A tryptophan sits in a loop of the target, a PepSY domain-containing protein from a Clostridiales bacterium, with hydrophobic and acidic side chains nearby. A helical minibinder of 68 residues faces this site. All structures and binding effects described here are computed predictions, not measurements.

Target sequence: MKTILNKYEALKAALEELGLDAETSRVLSLEYRGAYCEVVISTEWLNYDCYIDRVTGELAGIDTMPQEDPEAFEGDLCAELLREEEKAA

Starting binder: SLAFELLTRETFDALMAIIPKGSFRLRARLDRLAQEKTRNGESFSEEEKEEFDRRFEELLREIEEALQ

Here is the predicted structure of the unmutated complex.
């Protein structure tokens, strides 16, 4: 792979690595952090703060925290965000 | 089945408090089991409940090993 991952490709990589379903997971944040993309994912039960290596697509770091705040679960549905990105010209 | 009924919000939180922070795959597996129970648990066949129980019991064993 010679192409550097954009933040949506990093989101897909994170979902695959964690075995998360895009239809039940919400994204709270996608931020470029140099060679990494920080991907923050929320489910009904757990929050994930992931660092994806943009060159390799590998999970370089992760922190998890039990879902205690309903507002933290409010992000964009991952499946919908990914579908909208595919439509963008 | 007994393992299926044990996975509640309370036991989920208790397990998360003991799973080592670096064992993120174990935490993600517990999350997936919890999601499956809340989304589909009432429609599970007996066979599906038994499979859920096996997965949860396997996860509990792995969590115990991670605490050694």
């Amino acid at each position: 792979m010679k192409t550097i991952l954009n933040k949506y490709e990093a989101l897909k990589a994170a979902l695959e690595e964690l075995g998360l379903d895009a239809e039940t997971s919400r994204v709270l944040s996608l931020e470029y952090r140099g060679a990494y993309c920080e991907v923050v994912i929320s489910t009904e039960w757990l929050n994930y703060d992931c660092y994806i290596d943009r060159v390799t697509g590998e999970l370089a770091g992760i922190d998890t925290m039990p879902q205690e705040d309903p507002e933290a679960f409010e992000g964009d549905l991952c499946a919908e965000l990914l579908r909208e990105e595919e439509k963008a010209a | 089945s007994l393992a299926f009924e044990l996975l509640t919000r309370e036991t989920f939180d208790a397990l998360m408090a003991i799973i080592p922070k670096g064992s993120f795959r174990l935490r993600a597996r517990l999350d997936r089991l919890a999601q499956e129970k809340t989304r589909n648990g009432e429609s599970f066949s007996e066979e599906e409940k038994e499979e859920f129980d096996r997965r949860f019991e396997e996860l509990l064993r792995e969590i115990e090993e991670a605490l050694q």

Each design is built on and compared with the parent sequence, the best so far. Swapped residues belong to the binder, and the partners they touch belong to the target.

## Design 1

Q: Phe12 and Ala34 rest against target Trp45, while Asp31 hydrogen-bonds to Thr43 and Tyr48. What is expected from leucine in place of Phe12, alanine in place of Asp31 and serine in place of Ala34?

A: Binding is likely much impaired. Trp45 keeps its contacts, but Ala31 loses the hydrogen bonds and the binder shifts. Those bonds may anchor it, though no swap is isolated.

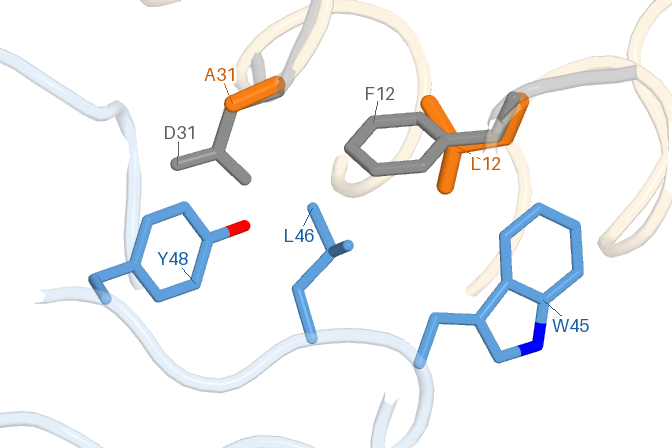
Ala31 and Leu12 (new, orange) near target Trp45, Leu46 and Tyr48 (blue), with the old side chains (gray) overlaid on the new pose. In every panel, a dashed line is a polar contact in that particular model; the text goes by what most predictions agree on, which may be fewer bonds.

## Design 2

Q: Phe24 lies against Leu18, Leu59 and Ile62, and Thr38 grazes Glu44 and Trp45. Would tyrosine in place of Phe24 and serine in place of Thr38 leave binding unaffected?

A: No, predicted binding rises, and both swaps carry forward. Tyr24 keeps the hydrophobic contacts and hydrogen-bonds to Glu17, while Ser38 hydrogen-bonds to Glu44 and Trp45. Either could explain the gain.

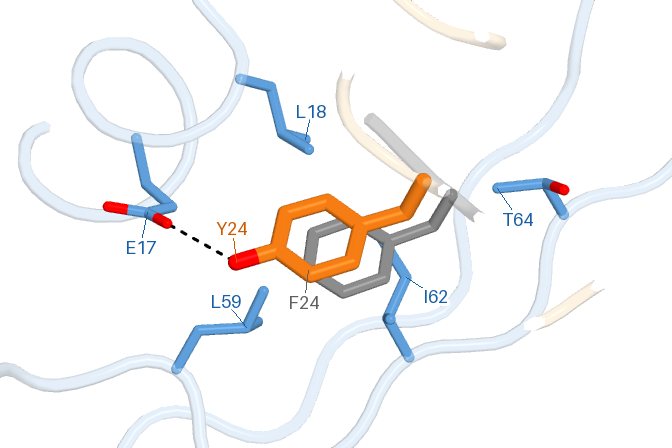
Tyrosine in place of Phe24, near target Glu17, Leu18, Leu59 and Ile62.

## Design 3

Q: Phe12 contacts Trp45 and Leu46, and Arg25 forms a salt bridge with Glu17. Are histidine in place of Phe12 and asparagine in place of Arg25 bad news?

A: Yes, modelled binding suffers badly. His12 loses Leu46, and the short, neutral Asn25 hardly reaches Glu17. The missing charge pair plausibly contributes.

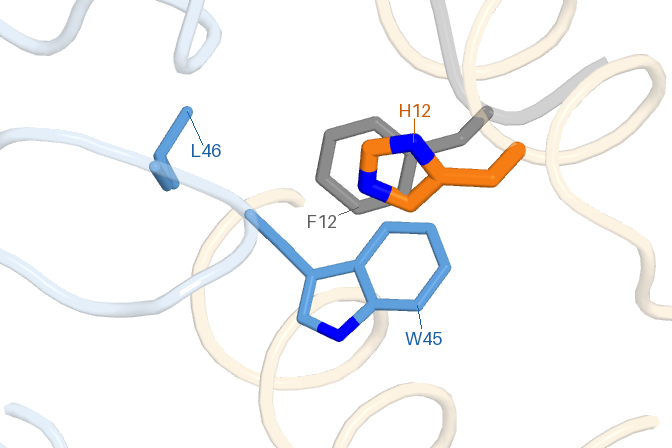
Histidine in place of Phe12, near target Trp45 and Leu46.

## Design 4

Q: Tyr24 spans Glu17 and the hydrophobic patch, and Ala28 meets Leu18 and Tyr48. What is the forecast for glutamine in place of Tyr24 and tyrosine in place of Ala28?

A: Binding is likely far weaker, and the binder cannot be placed reliably. Removing one ring may cost packing, while adding the other may crowd the interface.

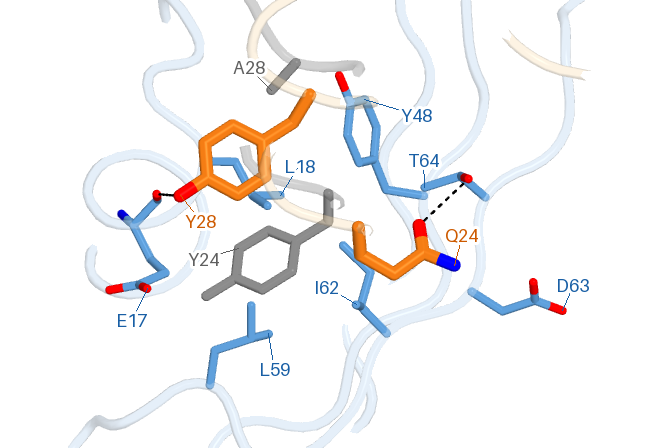
Swaps to Gln24 and Tyr28, with target Glu17, Leu18, Tyr48 and Ile62.

## Design 5

Q: Arg25 pairs with Glu17, Gln35 hydrogen-bonds to target Thr24, and Arg39 pairs with target Asp21. Is binding unchanged with glutamate in place of Arg25, alanine in place of Gln35 and glutamine in place of Arg39?

A: No, it is predicted to drop sharply. Those links all disappear, and Glu25 brings a negative charge close to Glu17, probably adding repulsion.

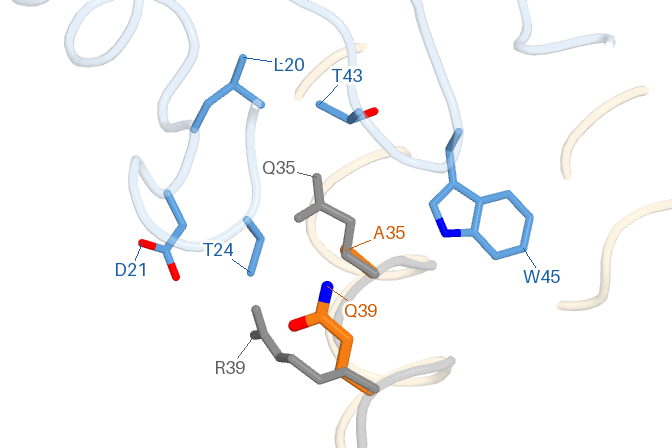
Swaps to Ala35 and Gln39, with target Asp21, Thr24 and Trp45.

## Design 6

Q: Phe12 and Ala34 both lean on Trp45. Do serine in place of Phe12 and serine in place of Ala34 spell trouble?

A: No, the prediction is about neutral, and the parent sequence stays. Ser12 only brushes Trp45, while Ser34 still sits against it. The ring at position 12 appears dispensable in this combination.

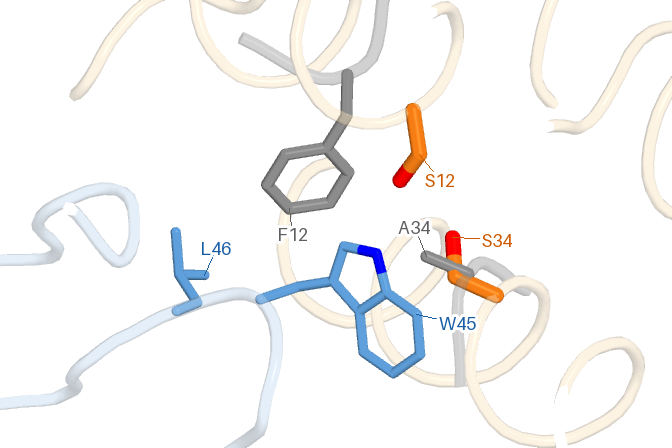
Swaps to Ser12 and Ser34, with target Trp45 and Leu46.

## Design 7

Q: Phe12 touches Trp45 and Leu46, and Asp31 bonds to Thr43 and Tyr48. What should follow from methionine in place of Phe12 and threonine in place of Asp31?

A: Binding is likely comparable, and neither swap is kept. Met12 contacts Trp45. Thr31 nestles against Leu20 and Thr43 and retains the hydrogen bond to Tyr48, suggesting that another small polar residue can serve here.

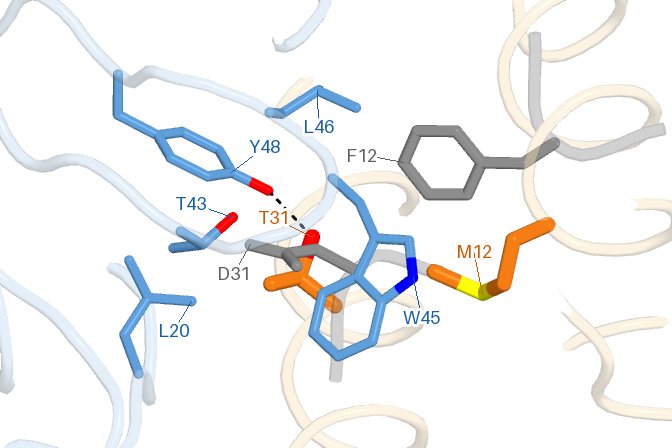
Swaps to Thr31 and Met12, with target Leu20, Thr43, Trp45 and Tyr48.

## Design 8

Q: Arg27 hydrogen-bonds to Thr64, and Asp31 to Thr43 and Tyr48. Would lysine in place of Arg27 and tyrosine in place of Asp31 leave binding as it is?

A: No, computed binding falls steeply, and no dependable complex emerges. Tyrosine may be too large for the aspartate's space, although lysine could share the blame.

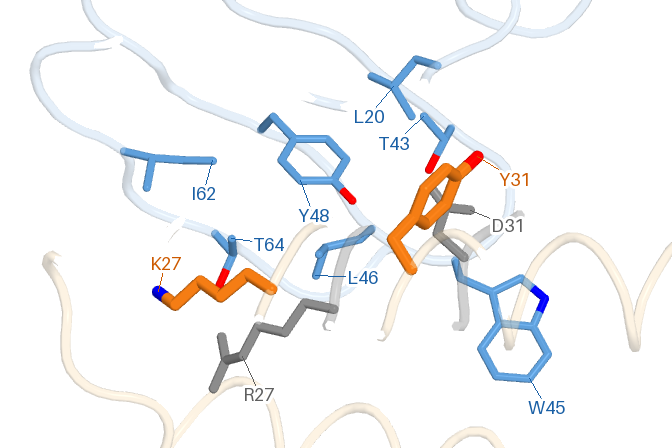
Swaps to Tyr31 and Lys27, with target Thr43, Tyr48 and Thr64.

## Design 9

Q: Asp31 bonds to Thr43 and Tyr48, and Ser38 to Glu44 and Trp45. Frankly, do glutamine in place of Asp31 and tryptophan in place of Ser38 hurt?

A: Yes, predicted binding suffers greatly. The binder's position becomes uncertain. Both swaps enlarge short polar residues, perhaps preventing a close approach.

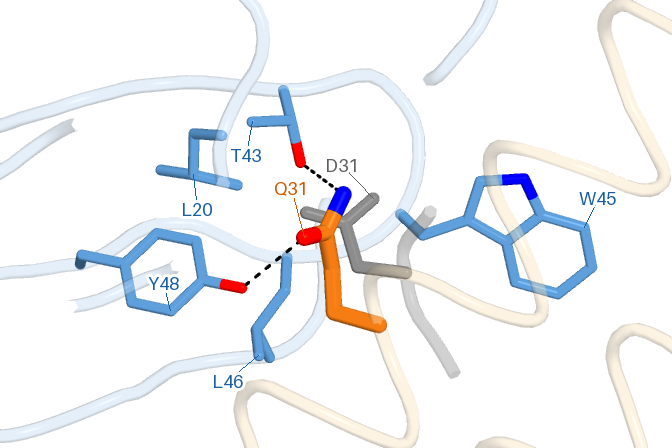
Glutamine in place of Asp31, with target Thr43, Trp45 and Tyr48.

## Design 10

Q: Phe12 meets Trp45 and Leu46, and Arg25 pairs with Glu17. What is the outlook for tyrosine in place of Phe12 and glutamate in place of Arg25?

A: Binding is likely far poorer. Tyr12 gains a hydrogen bond to the Trp45 backbone, but Glu25 again faces Glu17. Trading attraction for repulsion may outweigh that bond.

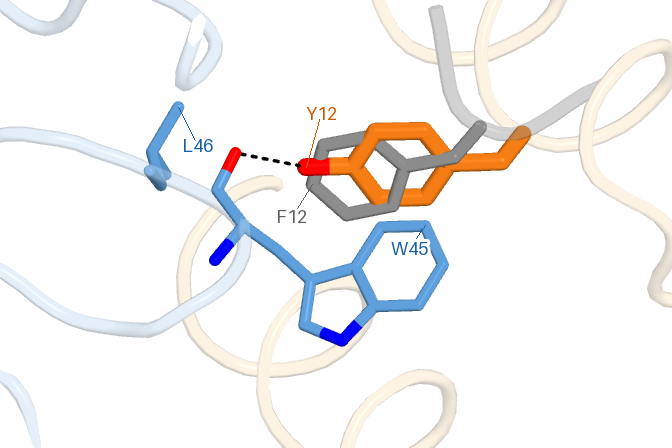
Tyrosine in place of Phe12, near target Trp45 and Leu46.

## Design 11

Q: Asp13 skims Pro66, and Asp31 bonds to Thr43 and Tyr48. Is binding indifferent to glutamine in place of Asp13 and alanine in place of Asp31?

A: No, a large drop is predicted, with no trustworthy binding geometry. Alanine's side chain cannot hydrogen-bond, and its presence in another much weaker design casts suspicion on position 31.

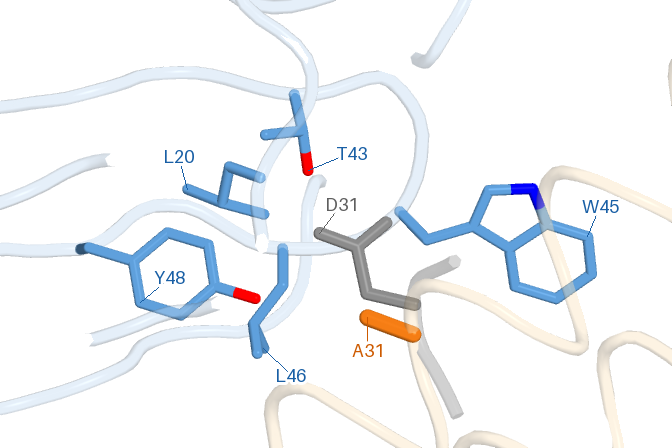
Alanine in place of Asp31, with target Thr43, Leu46 and Tyr48.

## Design 12

Q: Arg25 pairs with Glu17, while Glu42 has no lasting target contact. Are lysine in place of Arg25 and alanine in place of Glu42 bad news?

A: No, good news: predicted binding rises, and both enter the parent sequence. Lys25 keeps the salt bridge, Ala42 stays unengaged, and binder Arg32 gains a hydrogen bond to the Leu18 backbone. Shedding negative charge may suit this acidic site, but the contacts do not settle which swap helps.

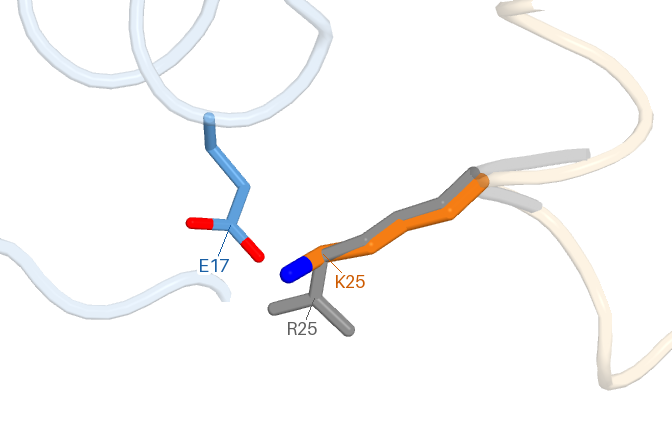
Lysine in place of Arg25, beside target Glu17.

## Design 13

Q: Arg9 lies on Trp45 and bonds to its backbone, and Arg39 touches target Thr24. What is expected from tyrosine in place of Arg9 and threonine in place of Arg39?

A: Binding is likely impaired. Tyr9 stays on Trp45 and hydrogen-bonds to Glu44, while Thr39 scarcely reaches Thr24. Losing positive charge near an acidic surface may be the cost.

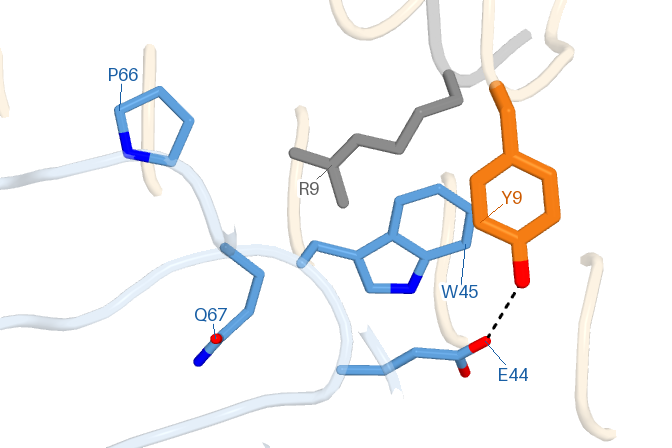
Tyrosine in place of Arg9, near target Glu44, Trp45, Pro66 and Gln67.

## Design 14

Q: Phe12 contacts Trp45 and Leu46, while Arg32 covers Gly19 and bonds to the Leu18 backbone. Would binding hold steady with leucine in place of Phe12 and tyrosine in place of Arg32?

A: No, modelled binding drops substantially. Leu12 retains only Trp45, and Tyr32 loses the backbone bond and merely grazes Gly19. Since position 12 has tolerated other swaps, losing arginine seems the likelier cause.

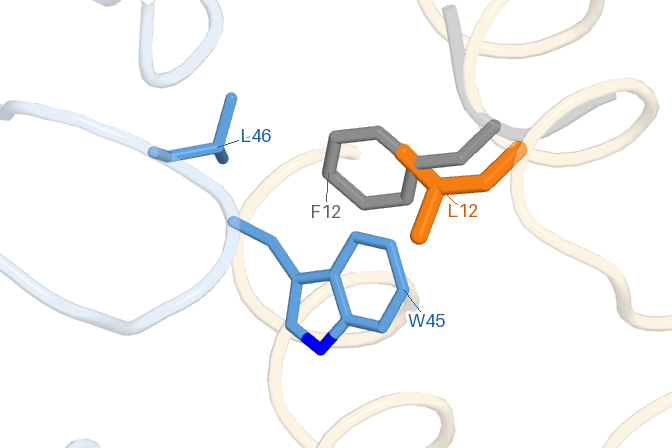
Leucine in place of Phe12, near target Trp45 and Leu46.

## Design 15

Q: Phe12 rests on Trp45 and Leu46, and Lys21, in a binder loop, lightly touches Asp63. Do methionine in place of Phe12 and phenylalanine in place of Lys21 do harm?

A: Yes, expected binding suffers severely. Met12 keeps Trp45, Phe21 makes little contact, and binder Asp31 loses packing against Leu46 and Tyr48. Methionine is tolerated in design 7, so losing the charge near Asp63 may matter more.

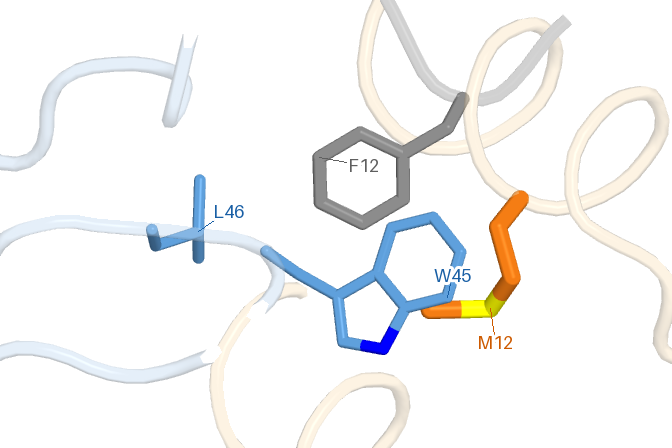
Methionine in place of Phe12, near target Trp45 and Leu46.

## Design 16

Q: Phe12 touches Trp45 and Leu46, and Tyr24 covers Glu17, Leu18, Leu59 and Ile62. How should tyrosine in place of Phe12 and arginine in place of Tyr24 fare?

A: Binding is likely much weaker, and the bound arrangement is unresolved. Charged arginine is probably a poor substitute for a ring on that largely hydrophobic patch.

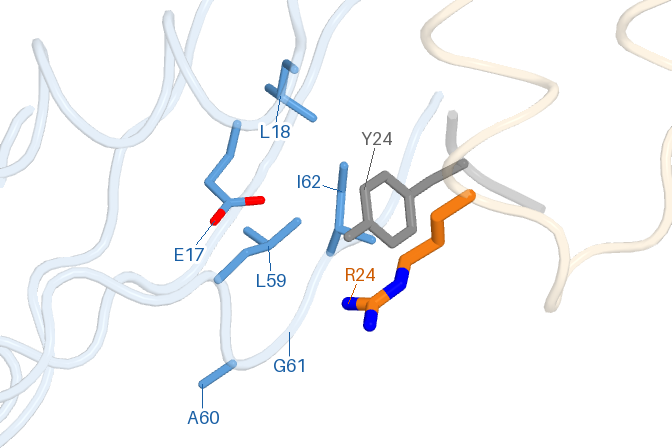
Arginine in place of Tyr24, with target Glu17, Leu18, Leu59 and Ile62.

## Design 17

Q: Asp13 brushes Pro66, while Leu2 and Gly22 make no consistent target contact. Would proline in place of Leu2, arginine in place of Asp13 and glutamate in place of Gly22 leave binding unaffected?

A: No, predicted binding rises, and all three are kept. Arg13 forms a salt bridge with Glu68, and binder Arg9 gains one with Glu44. These pairings may explain the gain, although Pro2 and Glu22, still without steady partners, could act indirectly.

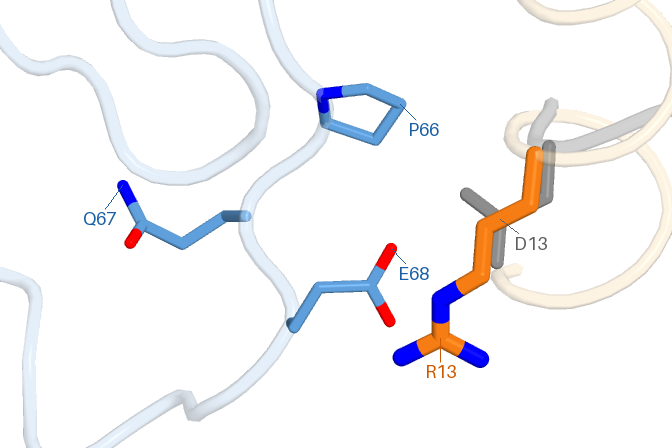
Arginine in place of Asp13, near target Pro66, Gln67 and Glu68.

## What the target wants

Design 17 is the best overall, with predicted binding far better than the start. It carries Pro2, Arg13, Glu22, Tyr24, Lys25, Ser38 and Ala42, and its interface is modelled with confidence.

Final binder: SPAFELLTRETFRALMAIIPKESYKLRARLDRLAQEKSRNGASFSEEEKEEFDRRFEELLREIEEALQ

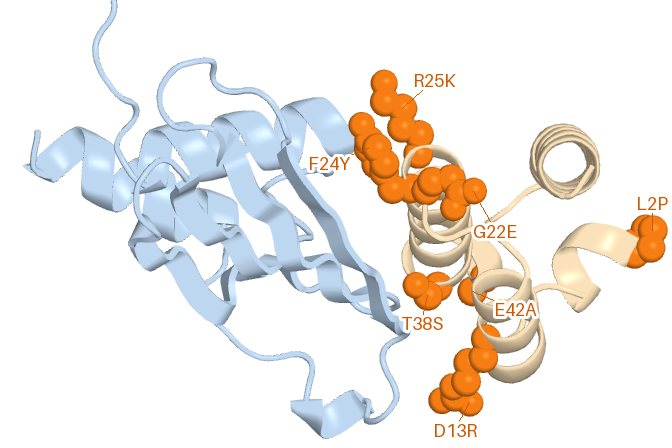
The final complex, with the target pale blue, the binder pale orange and side chains changed from the start as orange spheres.

The predictions favor an interface carried mainly by the binder's third helix. Position 24 suits an aromatic ring over target Leu18, Leu59 and Ile62, with tyrosine also reaching Glu17. Position 31 suits a small hydrogen-bonding residue, aspartate or threonine, beside target Thr43 and Tyr48. Binder Arg9, Phe12, Ala34 and Ser38 surround target Trp45, with some latitude at positions 12 and 34.

Around this core, the predictions favor positive side chains at binder positions 9, 13, 21 and 25, facing target Glu44, Glu68, Asp63 and Glu17 respectively, and arginine at 32 for the Leu18 backbone. They disfavor glutamate at 25, loss of the ring at 24, alanine or bulky residues at 31, and large rings at 28 or 38. Because the swaps come in groups, each preference remains an inference.